# Tuning a nanobody against a bacterial four-helix bundle

The target was a bacterial four-helix bundle protein, and the site spanned two helical stretches and their adjoining loops. Every structure and outcome here was predicted by computation, and none was tested experimentally.

Target sequence: MNFEHLDVWKRSVKLSCEIYKSTANLKDYGFRDQLTRSALSVPSNIAEGVCRESFKEKSRFIDIARASLGEARTQIYIGDEIGYLPKGISQVWVLETKELAAMLTSLKNRFDSA

Starting nanobody: EVQLVESGGGLVQPGGSLRLSCAASGRDIDDLIMAWYRQAPGKGRELVAGITFGDFTLYADSVKGRFTISRDNAKNTLYLQMNSLRPEDTAVYYCAAVEGFNFGGDPGDPDDFDYWGQGTLVTVSS

Here is the predicted structure of the unmutated complex.
């Protein structure tokens, strides 16, 4: 019910804010907009899933959030390779997306078992 | 104008601990990418630890598990907790900051930081 208390939500919000701030000066607006949208989608879908009444719907939105993490991680890898993202820091973001995905898998399993 | 003032350096025996502080003014530190660097005599500056806008941290391999970077936004102060100190940690420690990197800057490159403190000496010796 109260998604603000979930660590996975809190950390995904922090990651989204970090990515917004870190890409604010990027002139490739297409890439910036895609990455920020993917990252923003993670906490948005966690919150929506928690707010749904049925555990089936809760699980469905958590799955969408996991997919958004995969999308964001791919874009971070690409951004790092083409020199758009801060070296070293982008690797920390990749690790965070992997941890968040594991946390979402655990959350989805709880909803699936309910 | 961002100004950075380090403190907390001193003489400590091997195995000891110190906490460095970096007081910032002119900008809120949560709007900055910040780092601790160190410079041993005759060597270049090297990254010790960095912290991003969202408190994501990175560390040099030589200090992982012994040093912790943190900040207190209310006091506008960056910290470096140094435990299990070794003679190799002897250096002048610098606080560094930048508002953001253009085109994939490198927190390990001191040229990518715009603001620097004066440094505080840490000596680890028997």
């Amino acid at each position: 019910m109260n998604f603000e208390h979930l660590d996975v939500w809190k950390r995904s919000v922090k990651l989204s804010c970090e990515i917004y701030k870190s890409t604010a000066n990027l002139k490739d607006y297409g890439f910036r907009d895609q990455l920020t949208r993917s990252a923003l989608s993670v906490p948005s879908n966690i919150a929506e899933g928690v707010c749904r009444e049925s555990f089936k719907e809760k699980s469905r939105f958590i799955d969408i959030a996991r997919a958004s993490l995969g999308e964001a991680r791919t874009q971070i890898y690409i951004g790092d390779e083409i020199g758009y993202l801060p070296k070293g820091i982008s690797q920390v973001w990749v690790l965070e997306t992997k941890e968040l995905a594991a946390m979402l898998t655990s959350l989805k399993n709880r909803f699936d078992s309910a | 104008e961002v100004q950075l003032v380090e403190s907390g350096g001193g003489l400590v025996q091997p195995g000891g601990s110190l906490r460095l502080s970096c007081a910032a003014s002119g900008r809120d530190i949560d709007d900055l990418i910040m780092a601790w660097y160190r410079q041993a005599p005759g060597k270049g500056r090297e990254l010790v630890a960095g912290i991003t806008f969202g408190d994501f941290t990175l560390y040099a391999d030589s200090v992982k598990g012994r040093f912790t970077i943190s900040r207190d936004n209310a006091k506008n102060t960056l910290y470096l907790q140094m435990n299990s100190l070794r003679p190799e940690d002897t250096a002048v420690y610098y606080c560094a900051a930048v508002e953001g990197f253009n085109f994939g800057g490198d927190p390990g490159d001191p040229d990518d930081f715009d603001y620097w403190g004066q440094g505080t000496l840490v000596t680890v010796s028997s």

Residues are numbered sequentially along each chain, without an antibody scheme. The nanobody's CDR2 loop lay against the target's helices around E18 and V92, while CDR3 met the target loop around K87. Each variant carried swaps in the nanobody and was compared with the baseline, the best design so far.

## 1. D106→S

D106→S left predicted affinity far lower. In CDR3, D106 had rested against the target's K87, but with serine no reliable binding pose emerged. A negative charge beside that lysine may have helped position the loop.

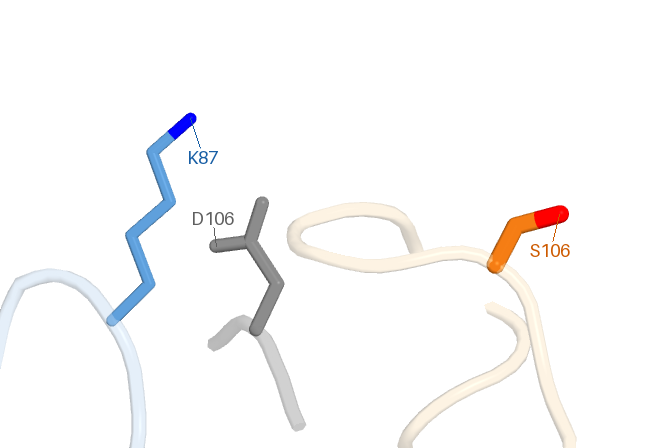
D106→S overlaid on the earlier pose, with the old side chain gray, the new one orange and target K87 blue. Only one of the repeated predictions is pictured each time, with dashes for its possible hydrogen bonds; the text counts only contacts that most of the models share.

## 2. T52→N + G104→Y

The predicted interface for T52→N + G104→Y was far worse than the baseline's. T52 in CDR2 had hydrogen-bonded to target E18 and packed against E18 and I89, while G104 in CDR3 skimmed target residues G83 to P86. The variant could not be placed confidently, and either swap could have been responsible.

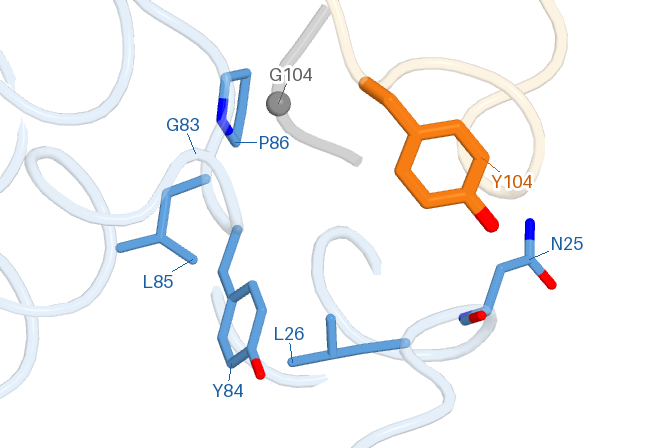
G104→Y overlaid on the earlier pose, near target N25, L26 and G83 to P86.

## 3. T57→E

Modeling suggested that, with T57→E, the nanobody kept about the same affinity. Both side chains at this CDR2 position only grazed target V92, probably leaving the new charge little to act on. The baseline kept threonine.

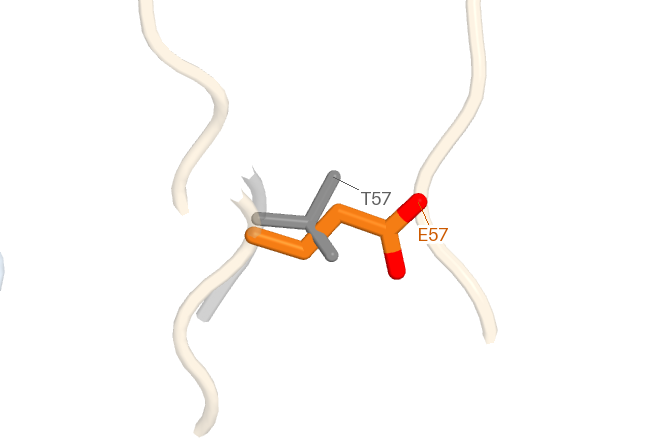
T57→E, with no target residue close enough to draw.

## 4. P107→I

On this prediction, P107→I would make binding stronger. Isoleucine preserved this CDR3 position's contact with target I89, and the nanobody's L58 gained one with target G88. A branched hydrocarbon side chain may have fitted I89 better than the proline ring did. The swap joined the baseline.

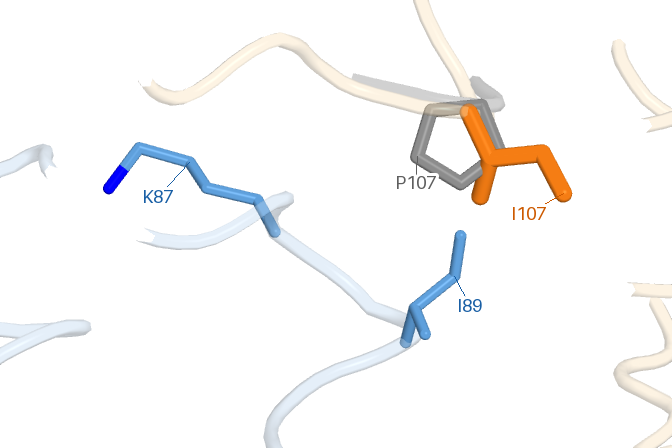
P107→I beside target K87 and I89.

## 5. G105→Y

G105→Y made the nanobody a far weaker binder in the prediction. The backbone of G105 in CDR3 had hydrogen-bonded to that of target K87, and tyrosine left the pose uncertain. Such a close approach may depend on glycine's small size and flexibility.

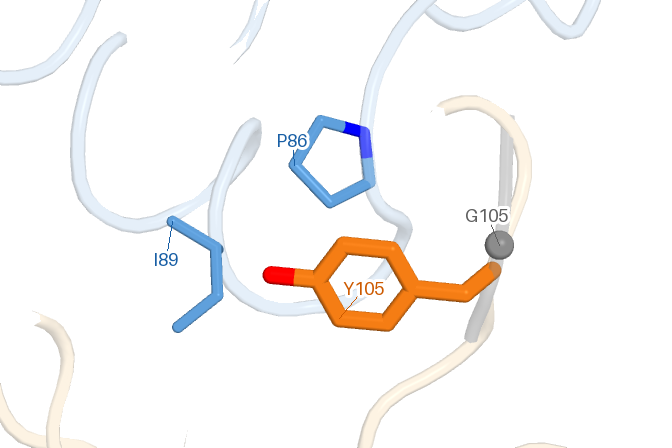
G105→Y beside target P86 and I89.

## 6. F53→L

F53→L appeared to lower predicted affinity sharply. F53 in CDR2 had lain against target E18 and K21, with a backbone hydrogen bond to E18. Leucine gave no dependable pose, suggesting that hydrophobicity alone could not replace a flat ring.

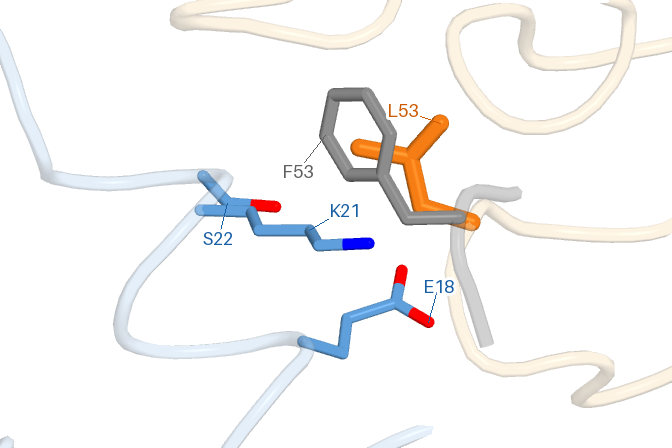
F53→L beside target E18, K21 and S22.

## 7. I33→V + D106→N

For I33→V + D106→N, the computed interface was worse than the baseline's. Shortening I33 in CDR1 removed its light touch on target I89, while N106 still met target K87 but lacked aspartate's charge. Either loss could have mattered.

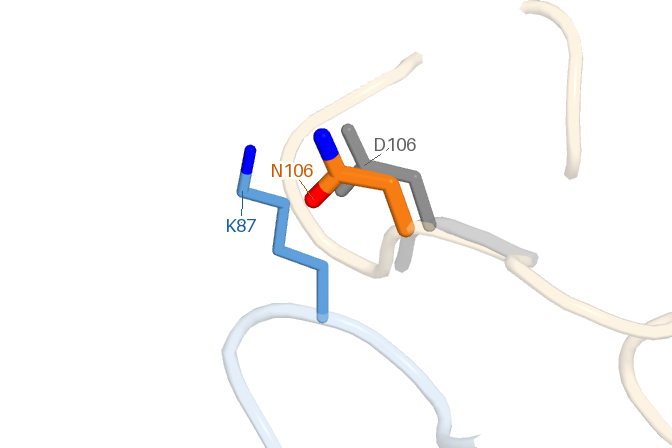
D106→N beside target K87.

## 8. F101→Y

Modeling suggested that, upon F101→Y, the nanobody lost affinity. This CDR3 residue gave up its packing against target P86 and I89 and made a backbone hydrogen bond with target N25 instead. The added hydroxyl may have been a poor match for that nonpolar patch.

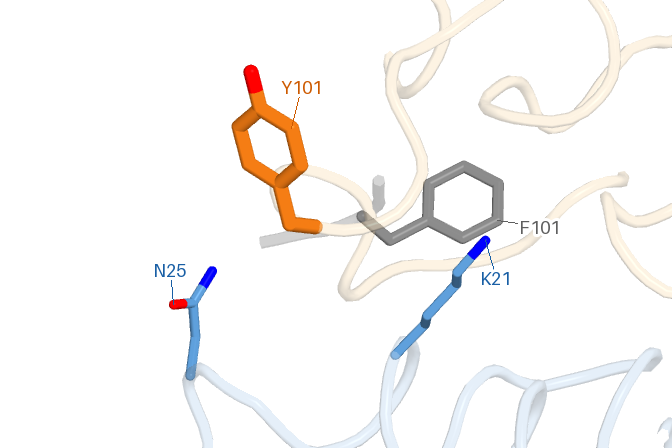
F101→Y near target K21 and N25, with the old binder overlaid on the new pose.

## 9. F56→H

F56→H was predicted to make binding far weaker. F56 in CDR2 had bridged both target helices, touching L15, E18, V92 and E96. Histidine yielded no convincing pose, perhaps because its smaller, more polar ring covered that surface poorly.

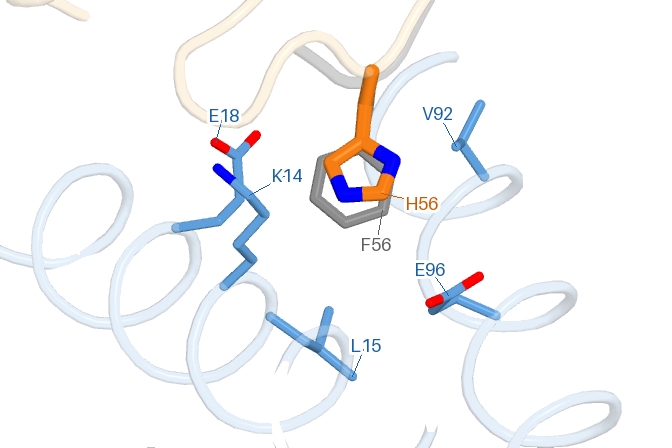
F56→H overlaid on the earlier pose, among target K14, L15, E18, V92 and E96.

## 10. F53→E

F53→E rendered the nanobody far less potent at binding in the model. The ring's contacts with target E18 and K21 gave way to an uncertain pose. Glutamate could in principle pair with K21, but it offered no aromatic face and may have been repelled by E18.

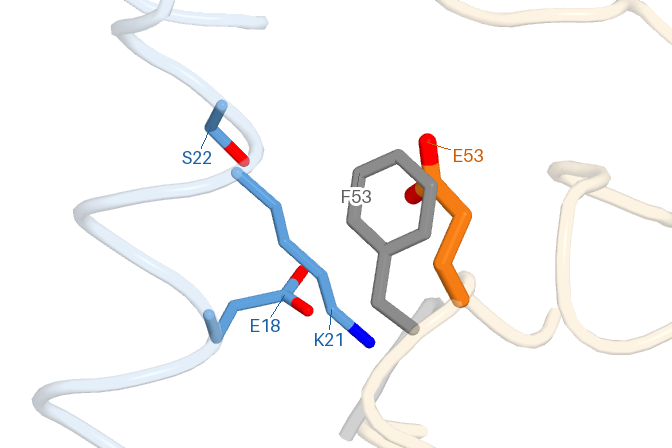
F53→E beside target E18, K21 and S22.

## 11. F53→Y + N102→E

F53→Y + N102→E left predicted affinity higher. Y53 still leaned on target K21, though the packing and backbone hydrogen bond with E18 were lost. In CDR3, E102 only brushed target N25, as asparagine had. These contacts did not explain the gain, and neither swap could be credited alone. Both entered the baseline.

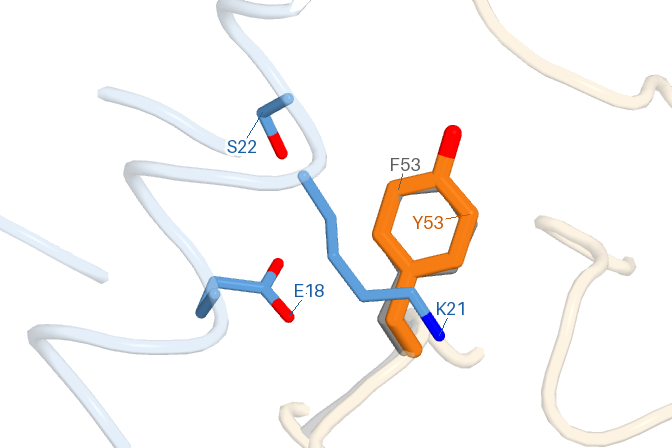
F53→Y beside target E18, K21 and S22.

## 12. F56→R

With F56→R, the predicted interface fell far below the baseline's. F56 had nestled among target K14, L15, E18, V92 and E96, whereas the arginine variant had no trustworthy pose. Despite the nearby glutamates, a flexible, charged chain probably suited L15 and V92 poorly.

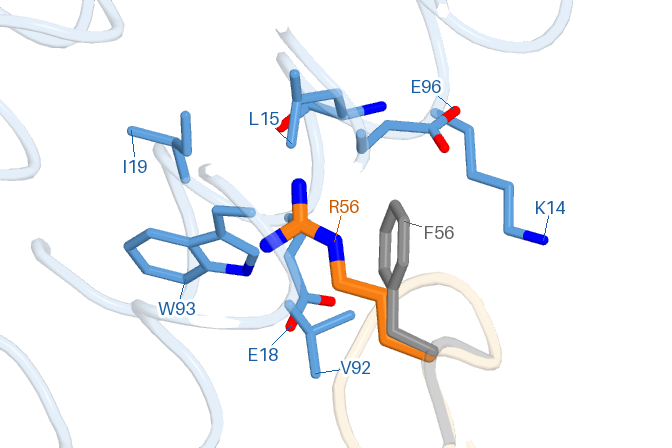
F56→R overlaid on the earlier pose, near target residues including L15, E18, V92 and E96.

## 13. I33→T

Modeling indicated that I33→T cost the nanobody a great deal of affinity. In this baseline I33 packed against target I89, a contact that threonine did not sustain. New hydrogen bonds from the nanobody's Y53 to the target backbone at C17 and E18 apparently could not offset the lost hydrophobic packing.

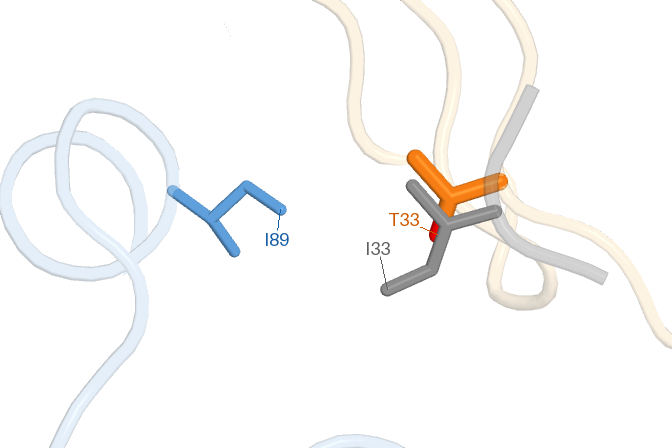
I33→T beside target I89.

## 14. G104→A

On this prediction, G104→A would make binding much weaker. Glycine had only skimmed the target loop from G83 to P86, yet one added methyl group left the pose in doubt. CDR3 may need a tight fit or a glycine-specific bend here, which would also fit the earlier variant containing G104→Y.

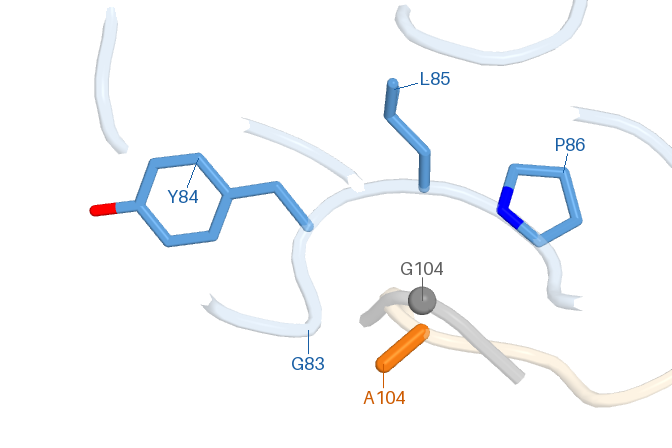
G104→A beside target G83, Y84, L85 and P86.

## 15. F103→P

F103→P made the nanobody a stronger predicted binder. Phenylalanine had made only glancing contact with target G83 and Y84, whereas proline settled against L26 and Y84. Its rigid ring may have held CDR3 in a shape suited to those hydrophobic side chains. The swap was carried forward.

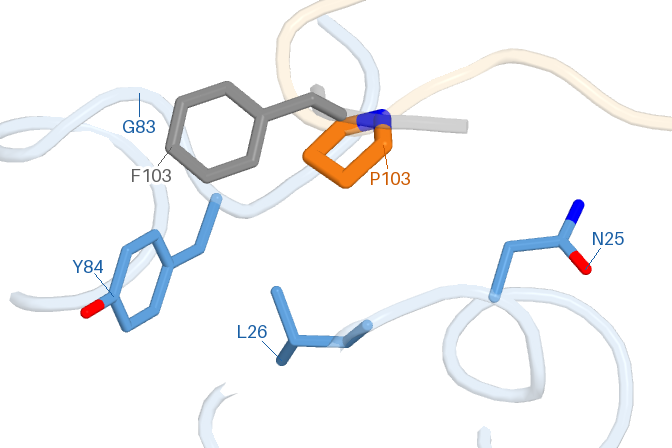
F103→P beside target N25, L26, G83 and Y84.

## 16. F56→Y

F56→Y seemed to leave predicted affinity about where it was. Tyrosine kept phenylalanine's packing and hydrogen-bonded to the backbone of target L15. The nanobody's G54 and F101 also gained backbone hydrogen bonds to target K14 and N25, respectively. The shared ring probably mattered more than these additions, and the baseline kept F56.

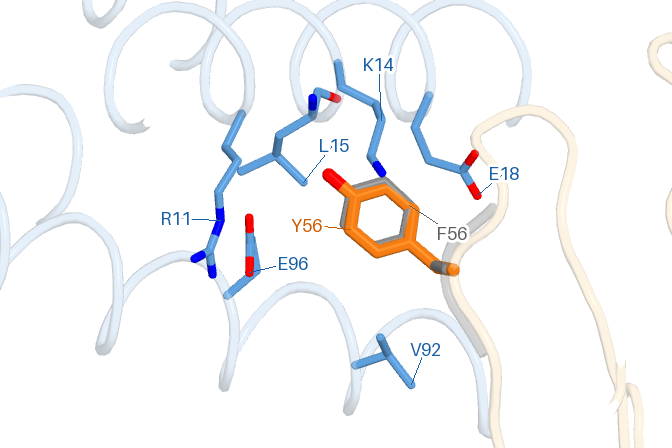
F56→Y among target R11, K14, L15, E18, V92 and E96.

## 17. F56→S

The modeled interface for F56→S was far poorer than the baseline's. Serine formed a hydrogen bond to target E18 but gave up the packing across both helices. A small polar group was apparently no substitute for a broad ring.

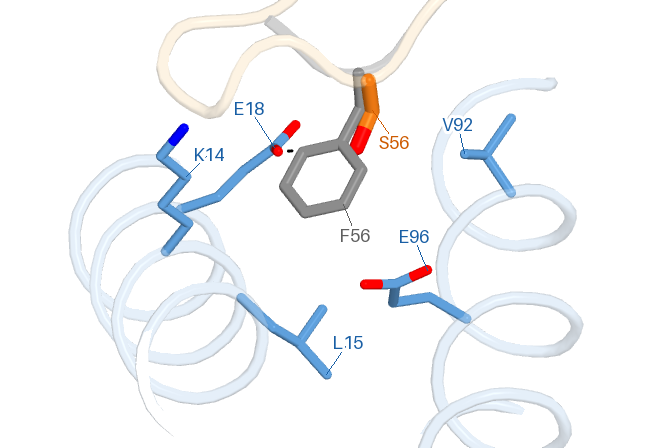
F56→S among target K14, L15, E18, V92 and E96.

## 18. Y53→H

Modeling suggested that, with Y53→H, the nanobody lost affinity. Histidine lay against target K21 just as tyrosine had, so the contacts alone did not explain the drop. Its smaller ring may have covered less of the lysine's hydrocarbon stem.

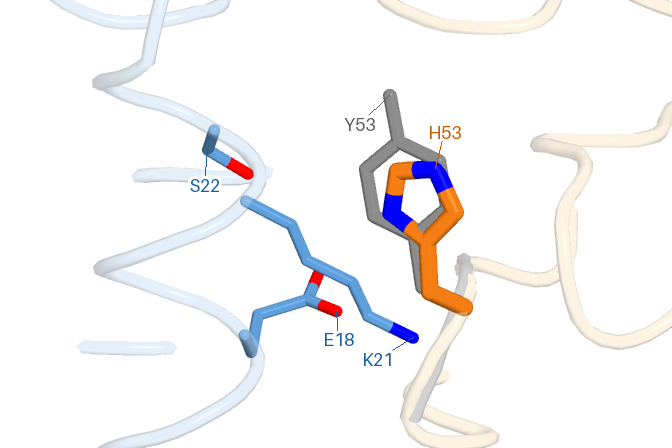
Y53→H beside target E18, K21 and S22.

## What this target wants

The best design combined F53→Y + N102→E + F103→P + P107→I. Its interface was modeled with confidence and was predicted to be far better than the starting one.

Final nanobody: EVQLVESGGGLVQPGGSLRLSCAASGRDIDDLIMAWYRQAPGKGRELVAGITYGDFTLYADSVKGRFTISRDNAKNTLYLQMNSLRPEDTAVYYCAAVEGFEPGGDIGDPDDFDYWGQGTLVTVSS

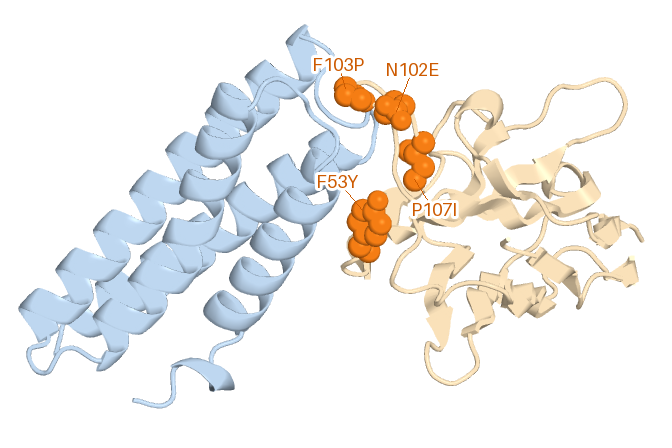
The final complex, with the target pale blue, the binder pale orange and the changed side chains as orange spheres.

In CDR2, the predictions favored six-membered aromatic rings: phenylalanine or tyrosine at 56 to span the target's helices, and at 53 to lie against its K21. Beside them, the nanobody's T52 and G54 held hydrogen bonds to target E18. Around target I89, the preference was for hydrophobic side chains, supplied by I33, F101 and I107.

Along the target's loops, the predictions favored proline at nanobody position 103, against target L26 and Y84. They also favored glycines at 104 and 105, whose backbones bonded to those of target G83 and K87, and aspartate at 106 beside that lysine. They argued against adding side chains to those glycines, putting polar groups against I89, or trading the CDR2 rings for smaller or charged residues. Extra hydrogen bonds did not make up for lost packing in these models.